# Fitting a nanobody to a TNase-like protein

The surface this nanobody covers is built mainly from helices, with neighboring strands and loops forming its rim. It belongs to a TNase-like domain-containing protein from Enterovibrio, and the sequence shown may be just one domain. All structures and effects on binding here are computed estimates that no experiment has tested.

Target: MSFMSWAESTIHQFPATLVKVVDGDTFRMLLEVYPRQFNEVDVRLYGIDAPESRRGSKQGMPIPECEIELGKAVTQHIDSILDNADSLMVNNIDPSKTKFAGRIVGDVWFESDGIEMSVAEYLLEQNLVVPYYGGKRSIWDCDQITR

Starting nanobody: QVQLQESGGGLVQAGGSLRLSCAASGNIFSIFGYGWYRQAPGKERELVASIWVLDRTNYADSVKGRFTISRDNAKNTVYLQMNSLKPEDTAVYYCAAARSNYRGDAYRRESVYDYWGQGTQVTVSS

Numbering runs sequentially along each chain, without an antibody scheme. The nanobody's CDR1 loop lies over target I81, F110 and Y122, CDR2 over A73, H77 and L128, and CDR3 along E125 to N127. Every mutation is in the nanobody and is made on the best design so far.

## Round 1: V53H and N101P

V53 in CDR2 rests against target H77, Q126 and L128, while N101 in CDR3 leans on Q126. Given these mutations, the model expects weaker binding, and both are dropped.

The variant has no reliable pose. Histidine may be too bulky or polar, or proline may constrain the loop.

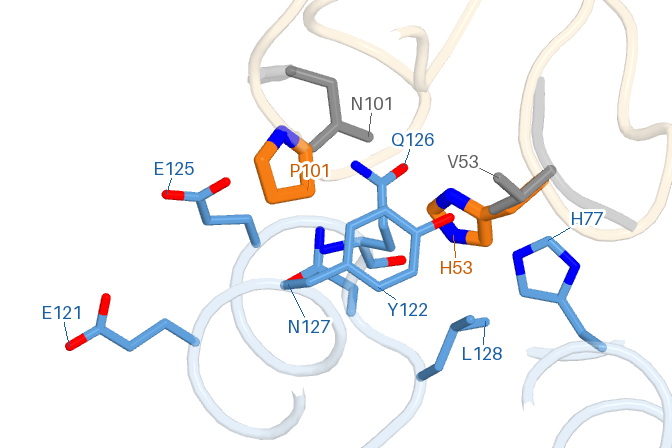
V53H and N101P laid onto the earlier pose near target H77, Q126 and L128, with old side chains gray, new ones orange and target residues blue. Throughout, dashed lines are the polar contacts of just the one model drawn; some don't hold up in repeat predictions, and the text doesn't count them.

## Round 2: I28V and S30T

In CDR1, I28 sits against target S112, and S30 only grazes H77 and Y122. Predicted binding deteriorates versus the starting design, which stays.

The model cannot place this variant with confidence. Valine may reach S112 less well, but threonine could also be responsible.

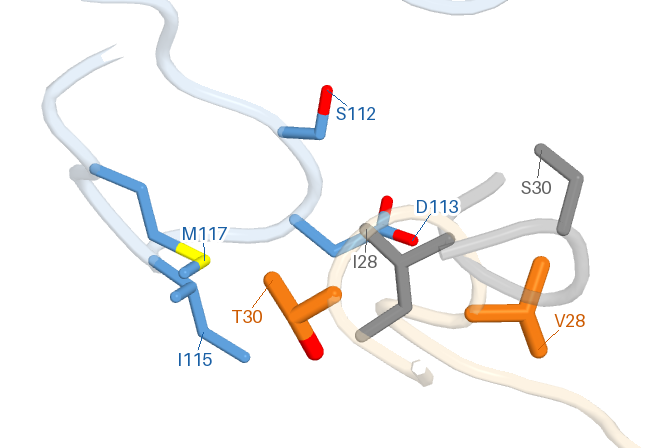
I28V and S30T laid onto the earlier pose beside target S112, D113 and I115.

## Round 3: I28F and R103G

These mutations replace I28, next to target S112, and CDR3's R103, which lies against target N127. Modeled engagement of the target wanes, so neither is kept.

The pose is again uncertain. An aromatic ring may fit poorly at 28, and glycine leaves no side chain to meet N127.

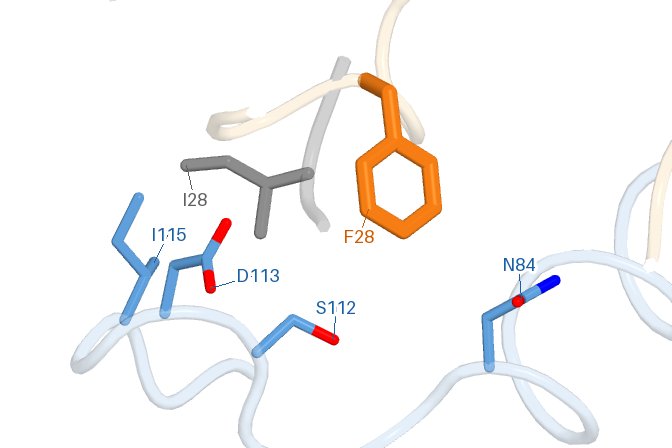
I28F with target N84, S112, D113 and I115.

## Round 4: L54Y and N101T

L54 in CDR2 nestles among target A73, H77 and L128, and N101 touches Q126. The model expects diminished binding from this pair, and the starting design stands.

No dependable pose emerges. Tyrosine could crowd the helix, or threonine's branch could hinder CDR3.

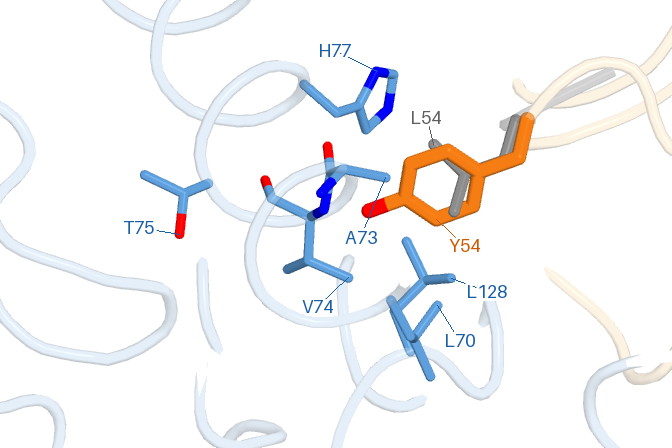
L54Y laid onto the earlier pose near target A73, V74, H77 and L128.

## Round 5: I28M and S30A

I28 contacts target S112, while S30 is just within reach of H77 and Y122. Binding is predicted to fall below that of the starting design, and the pair is discarded.

With the placement unclear, contacts offer no explanation. Smaller, aromatic and flexible replacements for I28 have all lost ground, though always alongside another mutation.

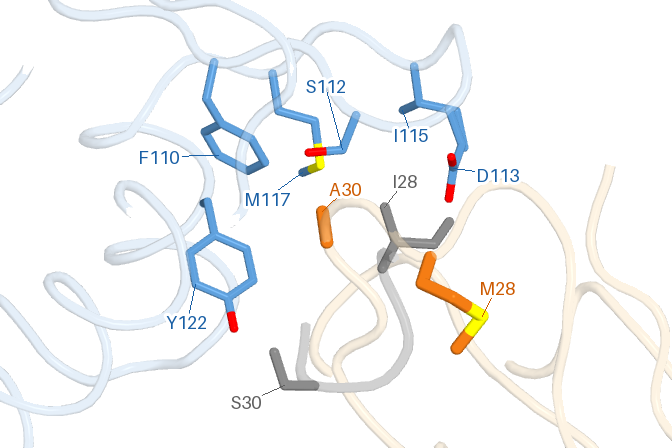
I28M and S30A laid onto the earlier pose near target F110, S112 and Y122.

## Round 6: S30R and I31L

S30 makes little contact. I31 fits against target I81, F110 and Y122, and its backbone hydrogen-bonds to Y122. Predicted engagement strengthens greatly, making this the best design so far.

R30 hydrogen-bonds to target S80 and lies along S80 and N84, while L31 keeps isoleucine's contacts. In CDR3, N101 gains a hydrogen bond to the backbone of target Q126. Arginine's reach to a previously unused part of the helix is a plausible reason, although leucine may also fit the hydrophobic patch better.

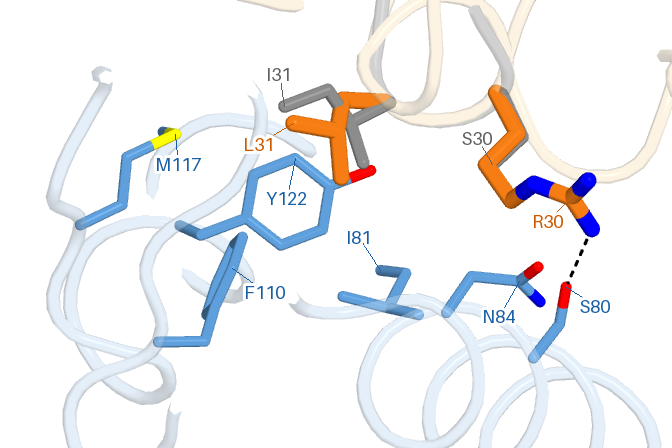
S30R and I31L with target S80, I81, N84, F110 and Y122.

## Round 7: R56E and R103L

R56 in CDR2 lies against target R147, and R103 now only brushes target N127 and Q144. The model expects improved binding, and both mutations carry forward.

E56 makes only light contact with R147, and L103 settles against N127. Elsewhere, L54 picks up target V74, and N101 hydrogen-bonds to R147. Replacing a positive charge beside a target arginine probably relieves repulsion, and leucine may seat better on N127. Their shares cannot be separated.

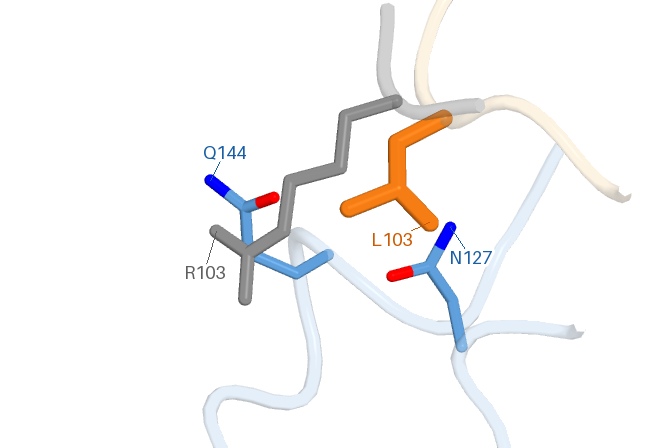
R103L beside target N127 and Q144.

## Round 8: W52E and R99H

W52 in CDR2 rests on target R147, and R99 in CDR3 hydrogen-bonds through its backbone to Q126. Predicted binding drops sharply versus the best design so far, and both are rejected.

The model finds no convincing pose. Glutamate complements arginine's charge, but tryptophan's broad ring may matter more here. Histidine might also disturb the shape of CDR3.

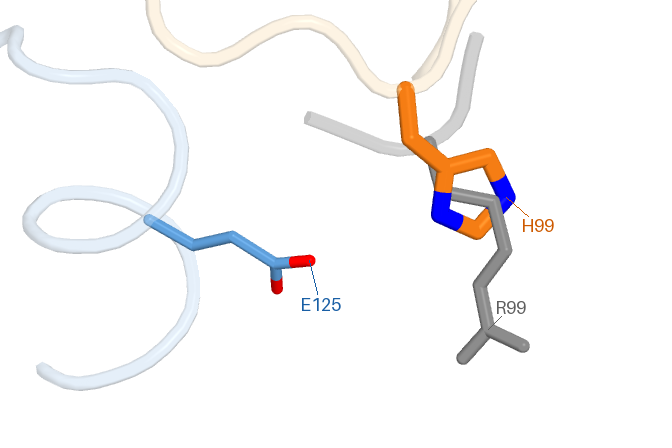
R99H near target E125.

## Round 9: S100R and N101A

S100 touches and hydrogen-bonds to target E125. N101 rests on Q126 and hydrogen-bonds to R147 and the Q126 backbone, while its own backbone bonds to E125 and N127. Modeled engagement increases, and this becomes the best design so far.

R100 lies against E125 without serine's hydrogen bond. A101 retains the backbone bonds to E125 and N127 and the contact with Q126, but loses asparagine's other bonds. The contacts alone do not explain the gain. Arginine may suit the acidic E125, and alanine may favor the loop's bound shape.

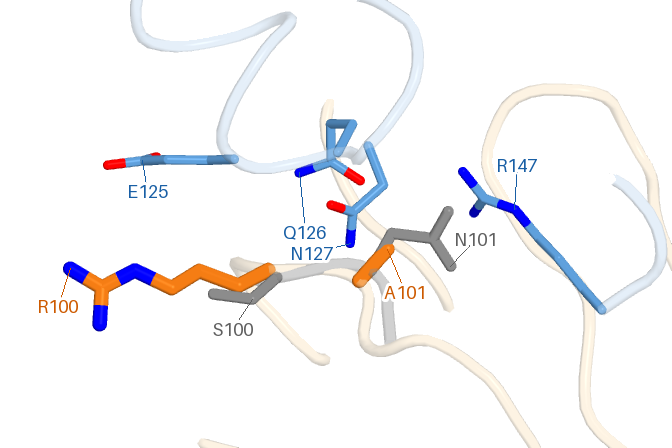
S100R and N101A with target E125, Q126, N127 and R147.

## Round 10: G26A and L31P

G26 in CDR1 skims target D113. L31 covers I81, F110 and Y122, with a backbone hydrogen bond to Y122. The model expects much weaker binding, so the round 9 design stays.

The pose becomes unreliable. Proline lacks a backbone NH and leucine's reach, so it could spoil this hydrophobic anchor. Losing glycine's flexibility may contribute too.

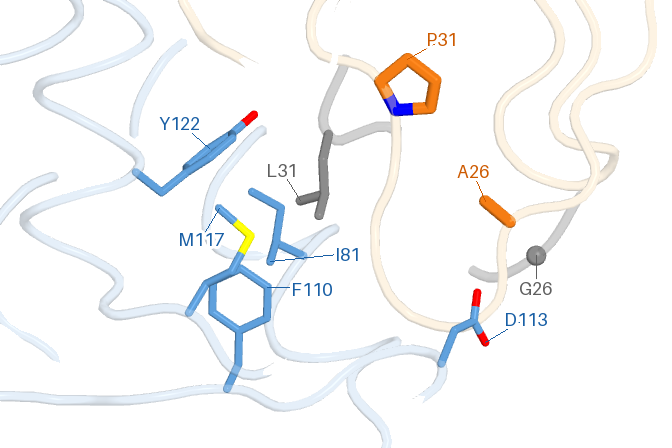
G26A and L31P laid onto the earlier pose near target I81, F110, D113 and Y122.

## Round 11: R30T and L103A

R30 hydrogen-bonds to target S80 and stretches across S80, I81 and N84, while L103 rests on N127. Predicted binding declines versus the best design so far, and neither mutation is retained.

T30 merely grazes H77 and Y122, as serine did, and A103 hardly reaches N127. Nearby, N27 gains contact with target D113, but I28 loses its backbone hydrogen bond to it. Both new side chains appear too short to do their predecessors' work.

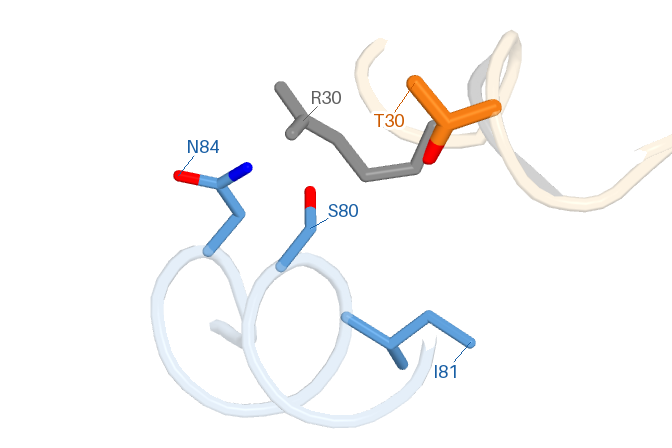
R30T with target S80, I81 and N84.

## Round 12: V53E and N58R

V53 sits against target H77 and Q126, and N58 in CDR2 has only marginal contact with R147. Modeled engagement falls steeply, and the pair is set aside.

No trustworthy pose remains. Glutamate may be costly to bury in valine's place, and arginine at 58 could be repelled by R147.

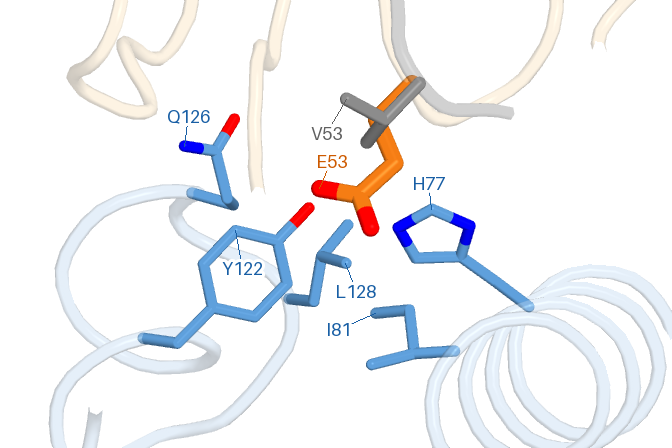
V53E laid onto the earlier pose among target H77, Y122, Q126 and L128.

## Round 13: R30K and L54I

R30 spans target S80, I81 and N84, hydrogen-bonding to S80. L54 contacts A73, V74, H77 and L128. The model expects reduced binding, leaving the best design so far unchanged.

K30 preserves the hydrogen bond but loses the packing along the helix, and I54 no longer reaches V74. Charge and hydrophobicity are conserved, which suggests that side-chain shape matters at one or both sites.

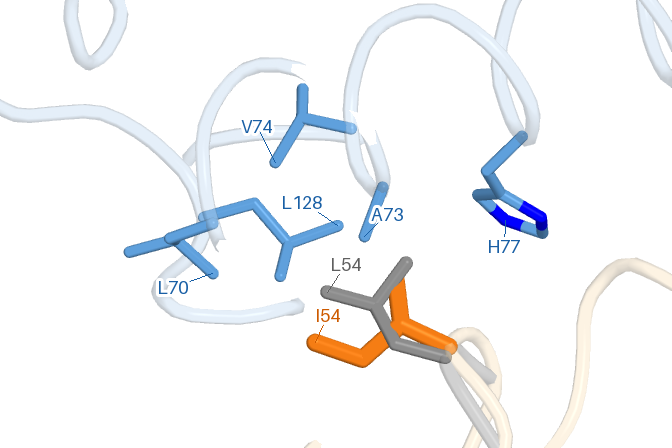
L54I with target A73, V74, H77 and L128.

## Round 14: R30K and L54F

Again the starting points are R30, on target S80, I81 and N84, and L54, on A73, V74, H77 and L128. Predicted binding deteriorates greatly versus the best design so far, and both are dropped.

This variant cannot be confidently positioned. Since round 13 also carries R30K, the further loss traces to phenylalanine in place of isoleucine. The site probably lacks room for a ring, which would fit the result with tyrosine too.

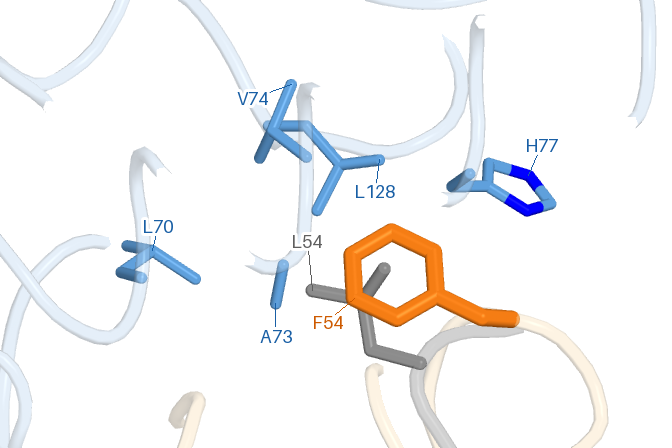
L54F with target A73, V74, H77 and L128.

## Round 15: R99N and G104D

R99 hydrogen-bonds through its backbone to target Q126, while G104 in CDR3 has no consistent target contact. Modeled engagement weakens markedly, and neither mutation is adopted.

The pose is doubtful, and the earlier contacts do not explain the loss. Either mutation might reshape CDR3, perhaps because the loop needs arginine's support or glycine's flexibility.

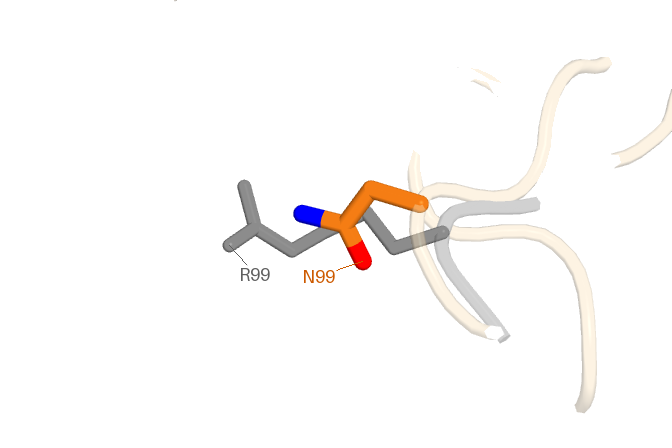
R99N laid onto the earlier pose, with no target residue close enough to draw.

## What this target wants from a binder

The best design overall comes from round 9 and carries S30R, I31L, R56E, S100R, N101A and R103L. It is predicted to bind far better than the start, with a confidently modeled interface.

Final nanobody: QVQLQESGGGLVQAGGSLRLSCAASGNIFRLFGYGWYRQAPGKERELVASIWVLDETNYADSVKGRFTISRDNAKNTVYLQMNSLKPEDTAVYYCAAARRAYLGDAYRRESVYDYWGQGTQVTVSS

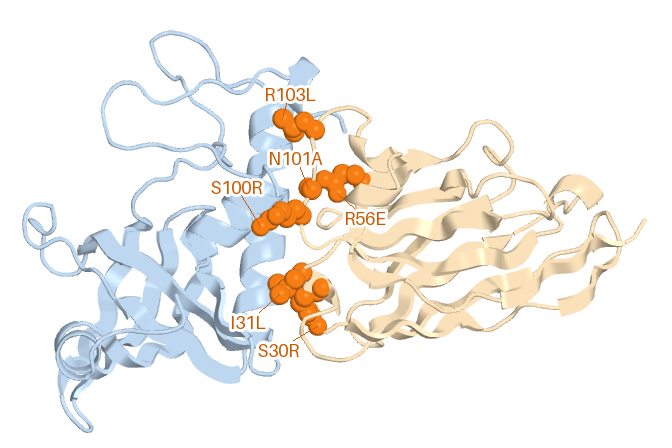
The final complex, with the target pale blue, the nanobody pale orange and side chains that differ from the start as orange spheres.

In CDR1, the predictions favor arginine at 30, reaching along target S80, I81 and N84, and leucine at 31 on the hydrophobic patch of I81, F110 and Y122. I28 is best kept against target S112, D113 and I115, where its backbone and that of N27 hydrogen-bond to D113.

In CDR2, they favor aliphatic side chains on the target's helices: valine at 53 against H77 and Q126, and leucine at 54 against A73, V74, H77 and L128. Glutamate suits position 56, where it forms a salt bridge with target R147 in the final model.

In CDR3, they favor preserving the backbone hydrogen bonds from 99 and 101 to target E125 through N127, with arginine at 100 beside E125, alanine at 101 and leucine at 103 against N127.

The clearest thing to avoid is an aromatic ring at 54. The predictions also lean against short side chains at 30 and 103, proline at 31 or 101, polar replacements at 53, and giving up W52 or R99, though each of those was tested only alongside another mutation.